Student: The target is the hemin transport protein HmuS from Orrella dioscoreae.

Target sequence: MLRARFQALSDAEPGLRIRTMAKRLGVAELELLCSGCGDLSARPLAVSPQALLRALPAINEVMAVTRNPWCVHECTGRYEGVRAERQVGLVTGDTIDLRIYFNHWHSIWAVSQPDRRSIQVFDRSGTAVHKVYATPQTHMPDFEALIERHLGPDRDEDLVLQPYPPTAPLEPPADPAGLRAGWP

Starting nanobody, numbered sequentially: QVQLQESGGGLVQPGGSLRLSCAASGRISRIGVMGWFRQAPGKGREFVASIFWGDDFTDYTDSVKGRFTISRDNAKNTMYLQMNNLKPEDTATYYCARDLPFFSGPDESDYDHWGQGTQVTVSS

Folding the sequences together gives this model.
């Protein structure tokens, strides 16, 4: 039972991050957030990745988290200078400065944890690839208005996740030179 | 079960126009994507266009960009493909498709329901 295993792990290791908790429990990160364990909850947002990125500048301050298997990048500030096209987004703010490739931005969710509120982006396997956390300085009415504007249907369906093949060698993008061509 | 029915195909001269329709039997989720694919004889099925139901974000394959327009009518549960300046290379069977309930790209393996197809033939 996932709930009992979650509770036992939470009691044994307070403060364990959700990504690590999901790994220990053998579930995708999104599955855990949707499981009803603890005071976790998640609602899907009916917004495209490009439209989400364009909407984020309306919020005064957030913490942006970008993660892949080799690094984590965390920045606090405002999304500024946002441009979003079909495959690529740019954020050119004073503190948040990102080049985003939307090919792994599969689904977008409003997430509640006991002490945190966030908008999180998952790949098709249910692994988080980008997170936008509210901070103590965040103007929460604007943060919640963005969520409410795009709130999707209540979840009453099972999650459908498409795991990536296991143990596949890591390969560069199919056109690495093309992906870099637009950089100054 | 969602059922998809295409209509609007036919024979047209180069430079002409056609409008395809895809009627869905059930409501399309606001987190869902609908798409058009096409298959010419002896070739694989290729992506043409898609639309995200939640915010109308659209995507097109390069060869149709500027000539084809995807749109939807929520009240009728219907997706459209307006095809202008048609070329012989556009001759194919056109299929509408619905993806899984989350945002998907141009990969046909992400779509779980398919229509029967409608023939578009562009010839002089």
């Amino acid at each position: 039972m996932l709930r009992a295993r979650f509770q036992a792990l939470s009691d044994a290791e307070p403060g364990l991050r959700i990504r690590t908790m999901a790994k220990r429990l053998g579930v995708a990160e999104l599955e855990l957030l949707c499981s009803g364990c603890g005071d976790l909850s998640a609602r899907p947002l009916a917004v495209s990745p490009q439209a989400l990125l364009r909407a984020l500048p309306a919020i005064n301050e957030v913490m942006a988290v970008t993660r892949n298997p080799w690094c984590v990048h965390e920045c606090t500030g405002r999304y500024e200078g946002v441009r979003a096209e079909r495959q690529v987004g740019l954020v050119t703010g004073d503190t948040i400065d990102l080049r985003i490739y939307f090919n792994h931005w599969h689904s977008i969710w409003a997430v509640s944890q006991p002490d945190r509120r966030s908008i999180q982006v998952f790949d098709r396997s249910g692994t988080a690839v980008h997170k936008v956390y509210a901070t103590p300085q965040t103007h929460m009415p604007d943060f919640e208005a963005l969520i409410e504007r795009h709130l999707g249907p209540d979840r009453d369906e099972d999650l459908v996740l498409q795991p990536y093949p296991p143990t596949a060698p890591l390969e560069p993008p199919a056109d690495p030179a093309g992906l870099r061509a637009g950089w100054p | 079960q969602v059922q998809l029915q295409e209509s609007g195909g036919g024979l047209v001269q180069p430079g002409g126009s056609l409008r395809l329709s895809c009627a869905a039997s059930g409501r399309i989720s606001r987190i869902g994507v609908m798409g058009w694919f096409r298959q010419a004889p002896g070739k694989g099925r290729e992506f043409v266009a898609s639309i995200f139901w939640g915010d109308d974000f659209t995507d097109y394959t390069d060869s149709v960009k500027g000539r084809f327009t995807i749109s939807r009518d929520n009240a009728k549960n219907t997706m459209y493909l307006q095809m202008n300046n048609l070329k012989p290379e556009d001759t194919a069977t056109y299929y509408c498709a619905r993806d899984l309930p989350f945002f998907s790209g141009p990969d046909e393996s992400d779509y779980d329901h398919w229509g029967q197809g409608t023939q578009v033939t562009v010839s002089s």

Tutor: All structures and binding outcomes here come from computation, not measurement.

Student: What does Ile31Trp/Phe52Trp do to the nanobody?

Tutor: Predicted affinity decreases sharply. In CDR1, Ile31 rests against target Pro44, Ala46 and Pro153, while Phe52 in CDR2 covers target Ala46, Val47 and Ser48. The mutant cannot be placed reliably. Tryptophan may be too bulky, but either mutation could be responsible.

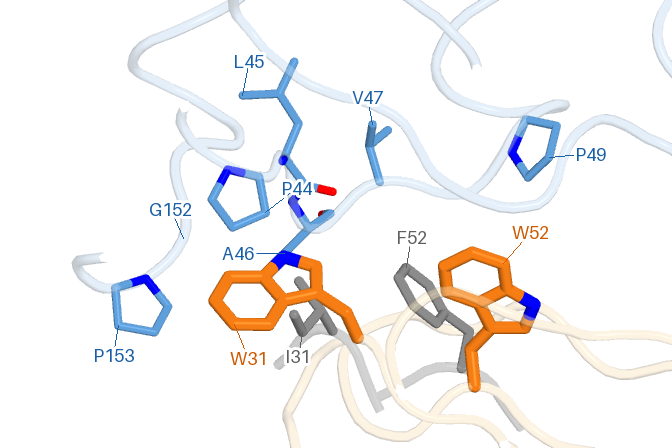
Ile31Trp/Phe52Trp near target Pro44, Ala46 and Val47, with old side chains gray, new ones orange and target residues blue. Only one of the repeated predictions is pictured each time, with dashes for its possible hydrogen bonds; a bond that most other predictions lack is treated as absent in the text.

Student: What about Pro101Leu in CDR3?

Tutor: It is predicted to be harmless, with no gain. Pro101 has no lasting contact, and leucine only grazes target His106 and Val160, probably too lightly to matter. We keep the starting design.

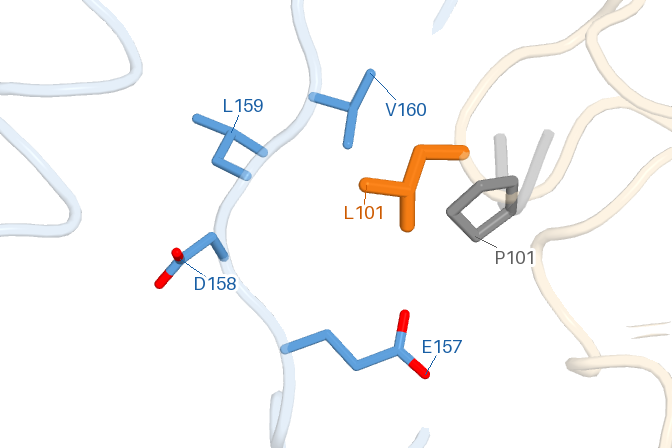
Pro101Leu near target Leu159 and Val160.

Student: And Ile31Leu/Phe57Tyr?

Tutor: Predicted affinity increases, making this the best design so far. Leu31 keeps isoleucine's partners. In CDR2, Tyr57 still lies against target Ser48 and Gln50 but gives up phenylalanine's contact with Arg86. Its hydroxyl may suit these polar neighbors, or leucine may fit better; the pair doesn't reveal which.

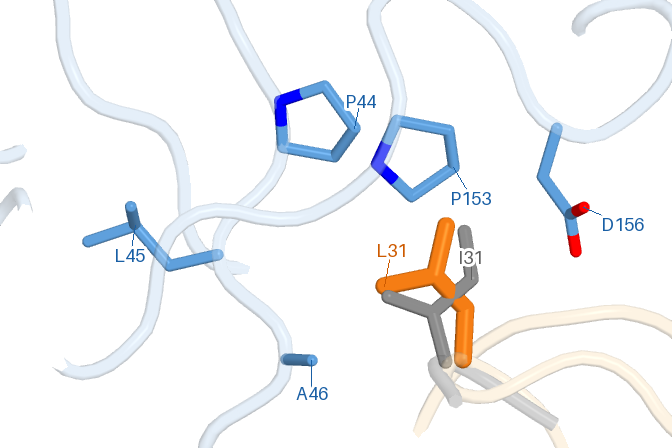
Ile31Leu beside target Pro44, Ala46 and Pro153.

Student: Building on that, how does Asp59Lys/Phe103His fare?

Tutor: It is predicted to impair binding severely. Binder Asp59 forms a salt bridge with target Arg86, which lysine would be expected to repel. Binder Phe103 touches target Pro49 and hydrogen-bonds to His106 through its backbone. Histidine offers a smaller, more polar ring, so both mutations are suspects, and no dependable complex emerges.

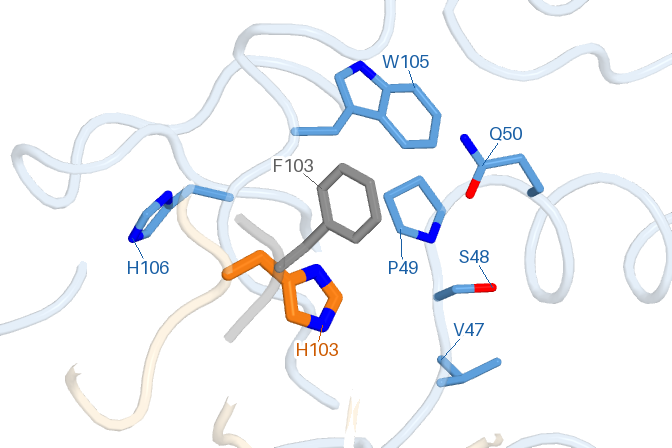
Phe103His near target Pro49 and His106.

Student: What happens with Ser104Gly?

Tutor: Predicted affinity is essentially unchanged. Neither residue at this CDR3 position holds on to the target. Neighboring Phe103 picks up target Ile108 without evident benefit, and Ser104 stays.

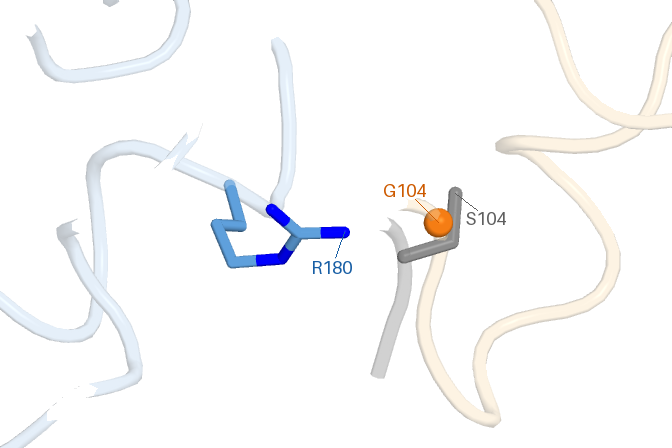
Ser104Gly with target Arg180.

Student: And Phe102Glu?

Tutor: This is predicted to be very harmful. The binder's ring lies against target Pro44, His106, Ser107 and Trp109, and with glutamate the binding position becomes uncertain. A negative charge may be costly to bury in that partly nonpolar patch.

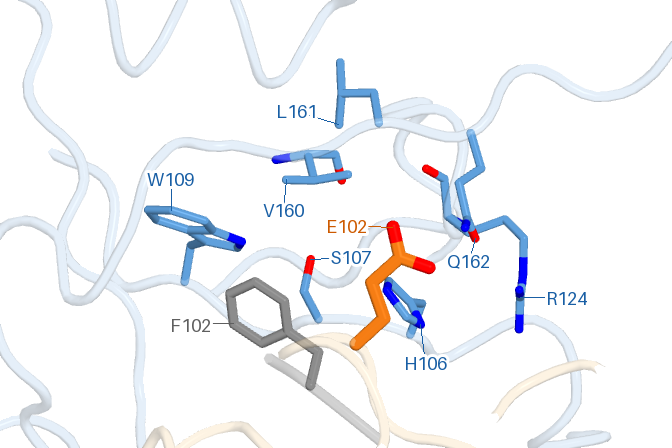
Phe102Glu, laid onto the earlier design's pose, near target His106, Ser107 and Trp109.

Student: What does Leu31Trp/Phe103Tyr give?

Tutor: A large decrease in predicted affinity, with no trustworthy placement. Both mutations enlarge contacting residues: Leu31 by target Pro44, Ala46 and Pro153, and Phe103 by target Pro49. Trp31 has now appeared in two poor designs, which suggests crowding, though the tyrosine could also contribute.

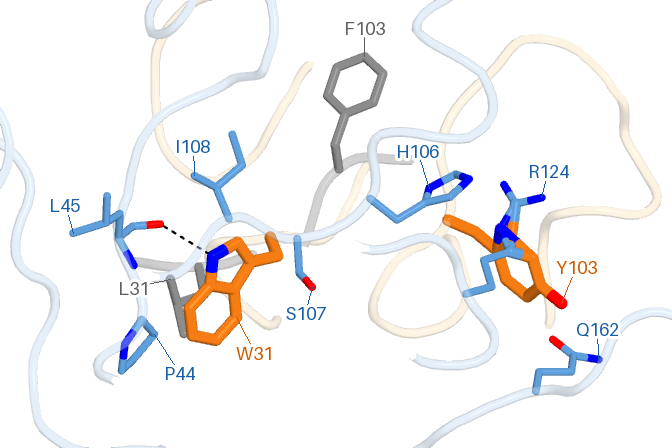
Leu31Trp/Phe103Tyr near target Pro44, Leu45 and His106.

Student: How about Ser29Tyr/Phe52Asn?

Tutor: Predicted binding suffers badly, and the complex is too uncertain to read. Ser29 in CDR1 has no regular partner, whereas Phe52 covers target Ala46 through Ser48. Trading that ring for a small amide is the likelier cause, although Tyr29 isn't cleared.

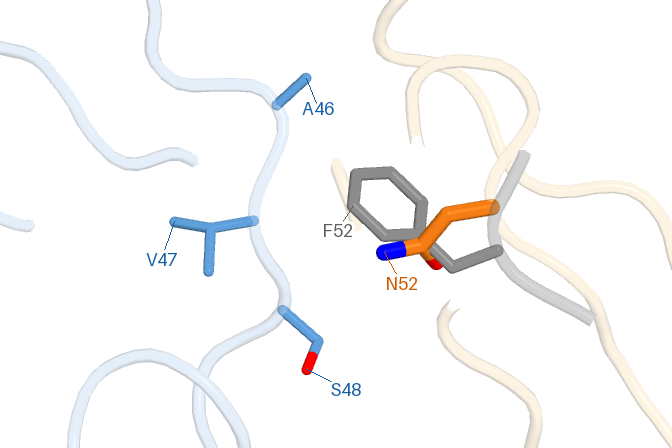
Phe52Asn beside target Ala46, Val47 and Ser48.

Student: What about Gly32Asn/Phe102Gln?

Tutor: The pair is predicted to improve binding and becomes the best design so far. Position 32 makes no stable contact before or after. Gln102 lets go of target Pro44, Ser107 and Trp109, keeps His106 and hydrogen-bonds to Gln162, which binder Leu100 now touches too. So the ring is dispensable here, and glutamate's problem may have been its charge. Asn32 could still share the credit by shaping CDR1.

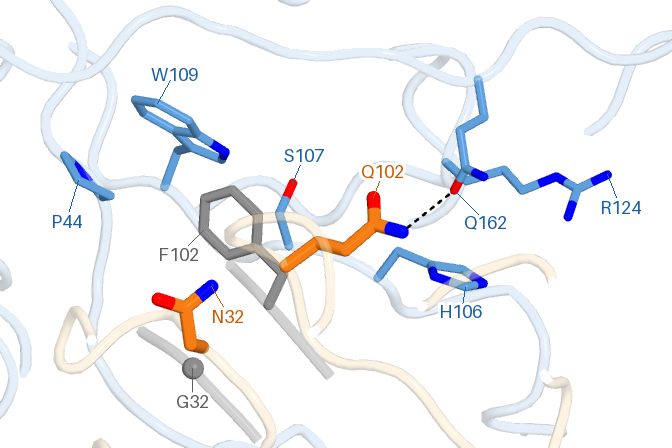
Gly32Asn/Phe102Gln near target His106, Trp109 and Gln162.

Student: From there, what does Phe52Thr/Asp110Trp do?

Tutor: Predicted affinity falls steeply, leaving no credible arrangement. Threonine offers target Ala46 through Ser48 much less surface than Phe52, and tryptophan cannot replace the salt bridge from Asp110 in CDR3 to target Arg124. Either loss might explain it.

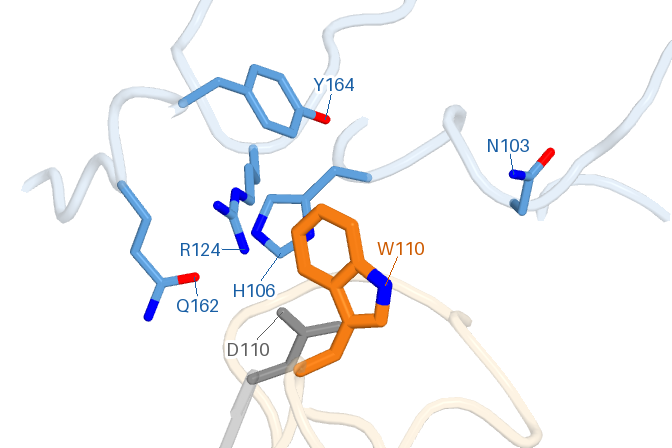
Asp110Trp near target Arg124 and Gln162.

Student: And Pro106Gly in the binder?

Tutor: It is predicted to be harmful. Proline just brushes target Arg86, and glycine has no lasting contact. Binder Asp55 also loses target Val47, and Leu100 loses Gln162. These wider losses suggest that proline's rigidity helps organize CDR3.

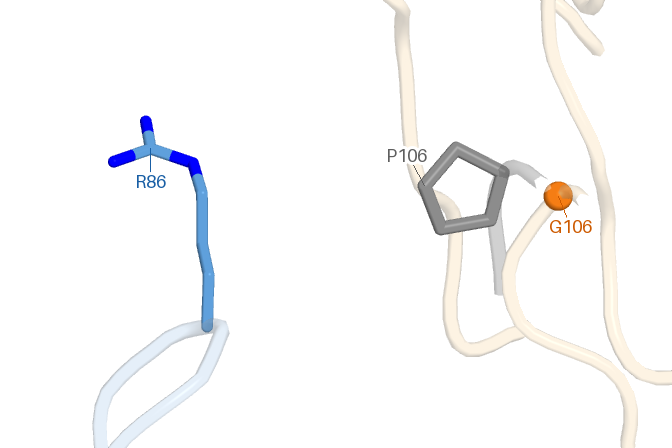
Pro106Gly near target Arg86.

Student: How does Pro101Lys/Ser109Gln compare?

Tutor: Predicted affinity stays about level. Unlike proline, Lys101 reaches target Arg124 and hydrogen-bonds to Gln162, while Gln109 drops serine's faint contacts with both. Binder Tyr57, Tyr60 and Asp62 gain polar links to target Arg86, but Leu100 loses target Val160 and Gln162, and Gln102 loses His106. Gains and losses seem to cancel, and neither mutation is kept.

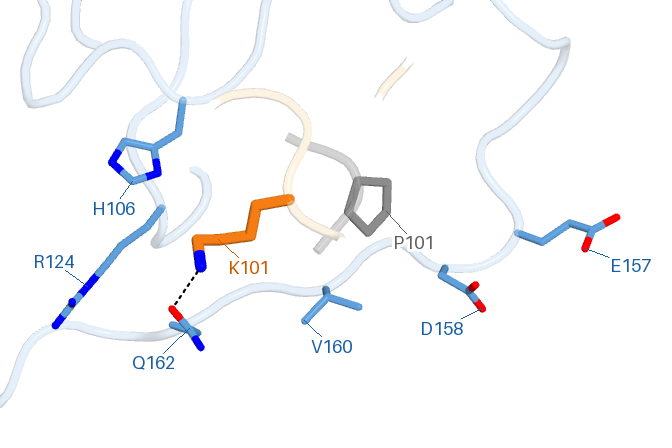
Pro101Lys near target Arg124 and Gln162.

Student: What about Phe52Leu/Asp55Asn?

Tutor: It is predicted to impair binding greatly, and no convincing complex forms. Binder Asp55 touches target Val47 and hydrogen-bonds to both the backbone and side chain of Ser48, adjoining the surface Phe52 covers. Asparagine is a weaker acceptor and leucine lacks the flat ring, so both could loosen the same region.

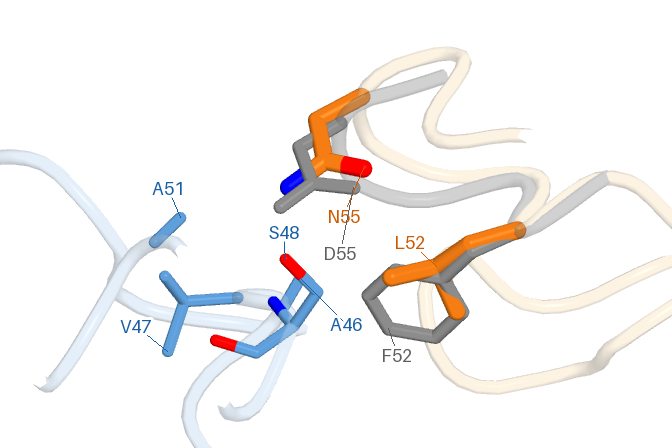
Phe52Leu/Asp55Asn, laid onto the earlier design's pose, beside target Ala46, Val47 and Ser48.

Student: And Leu100Met?

Tutor: That is predicted to be neutral. Methionine meets target Val160 and Gln162 just as leucine does, so either medium-sized nonpolar side chain apparently serves. Leu100 remains.

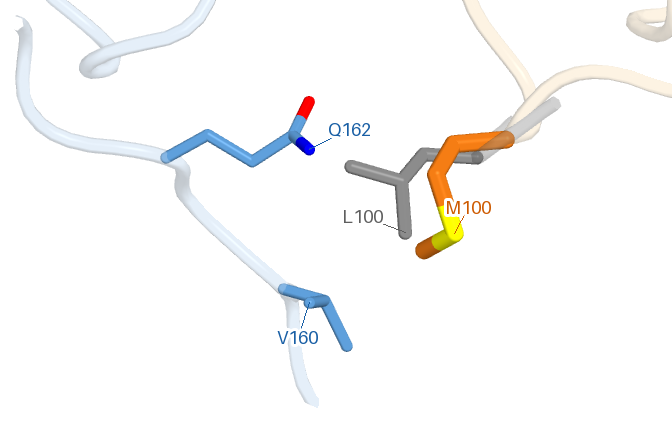
Leu100Met beside target Val160 and Gln162.

Student: What comes of Phe52Met/Pro101Tyr?

Tutor: Predicted affinity decreases markedly. Met52 retains phenylalanine's partners, but nearby Asp55 sits less closely against target Val47 and Ser48. Tyr101, replacing an unengaged proline, meets target His106, while binder Gln102 rearranges to touch target Ser107 and hydrogen-bond to the backbones of His106 and Ile108. The new bonds evidently don't compensate; either mutation may disturb the fit.

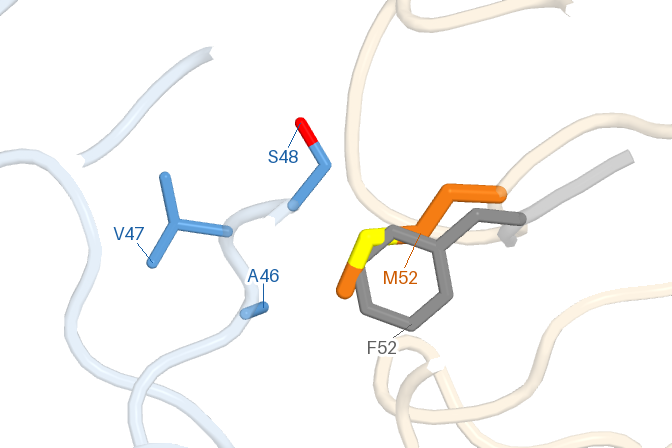
Phe52Met beside target Ala46, Val47 and Ser48.

Student: How about Leu31Phe?

Tutor: It is predicted to be helpful, giving the best design so far. Phe31 keeps target Pro44 and Ala46 and exchanges Pro153 for Leu45, plausibly fitting this nonpolar stretch better than leucine without tryptophan's bulk. Binder Tyr57 trades a hydrogen bond with target Gln50 for one with the Arg86 backbone, framework Asp62 gains a salt bridge to Arg86, and Pro106 meets target Gln87. Meanwhile, binder Leu100 loses target Val160, and Gln102 loses its bond to Gln162.

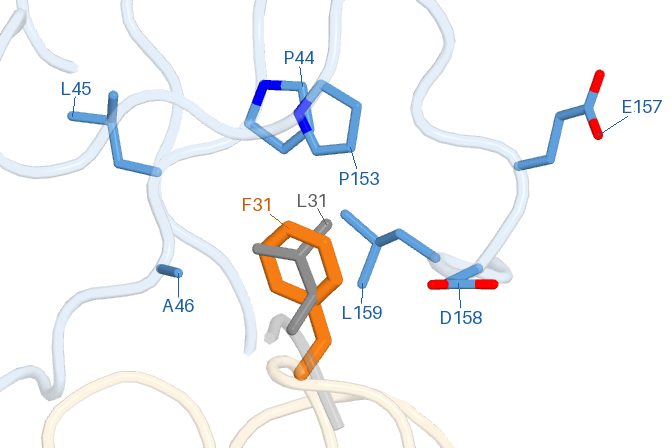
Leu31Phe beside target Pro44, Leu45 and Ala46.

Student: What does Pro101Leu do in this background?

Tutor: Here predicted affinity decreases. Pro101 now rests on target Leu159, whereas leucine contacts Arg124 and the binder shifts, despite new hydrogen bonds from Gln102 to the backbones of target Leu45 and His106. A previously harmless mutation may become costly once the original residue has a partner, so proline stays.

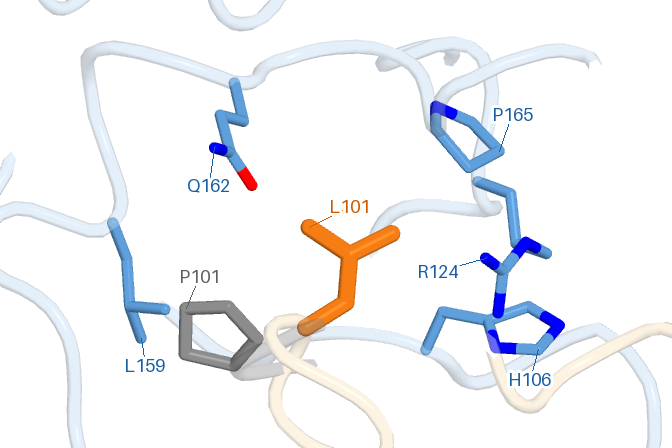
Pro101Leu near target Arg124 and Leu159, with the old binder laid onto the new pose.

Student: Which design is best overall?

Tutor: The one carrying Ile31Phe/Gly32Asn/Phe57Tyr/Phe102Gln, with a confidently modelled interface and much higher predicted affinity than the start.

Final sequence: QVQLQESGGGLVQPGGSLRLSCAASGRISRFNVMGWFRQAPGKGREFVASIFWGDDYTDYTDSVKGRFTISRDNAKNTMYLQMNNLKPEDTATYYCARDLPQFSGPDESDYDHWGQGTQVTVSS

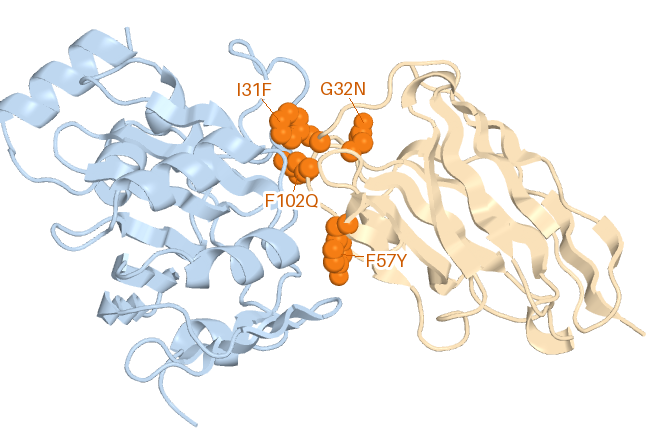
The final complex, with the target pale blue, the binder pale orange and side chains that differ from the start as orange spheres.

Student: So what does this target want from a binder?

Tutor: The predictions favor covering target Pro44 through Pro49 with phenylalanines at binder positions 31, 52 and 103, with Arg30 bonding to the target's Leu151 backbone. They favor binder Asp55 at target Ser48, and Tyr57, Asp59 and Asp62 around target Arg86. In CDR3, they favor prolines at 101 and 106, neutral Gln102 (tested alongside Asn32), and backbone bonds from Phe103 to target His106.

They argue against glutamate at 102 and glycine at 106. Tryptophan at 31, lysine at 59, and replacing Phe52, Asp55, Phe103 or Asp110 also look risky, although that evidence comes only from paired mutations.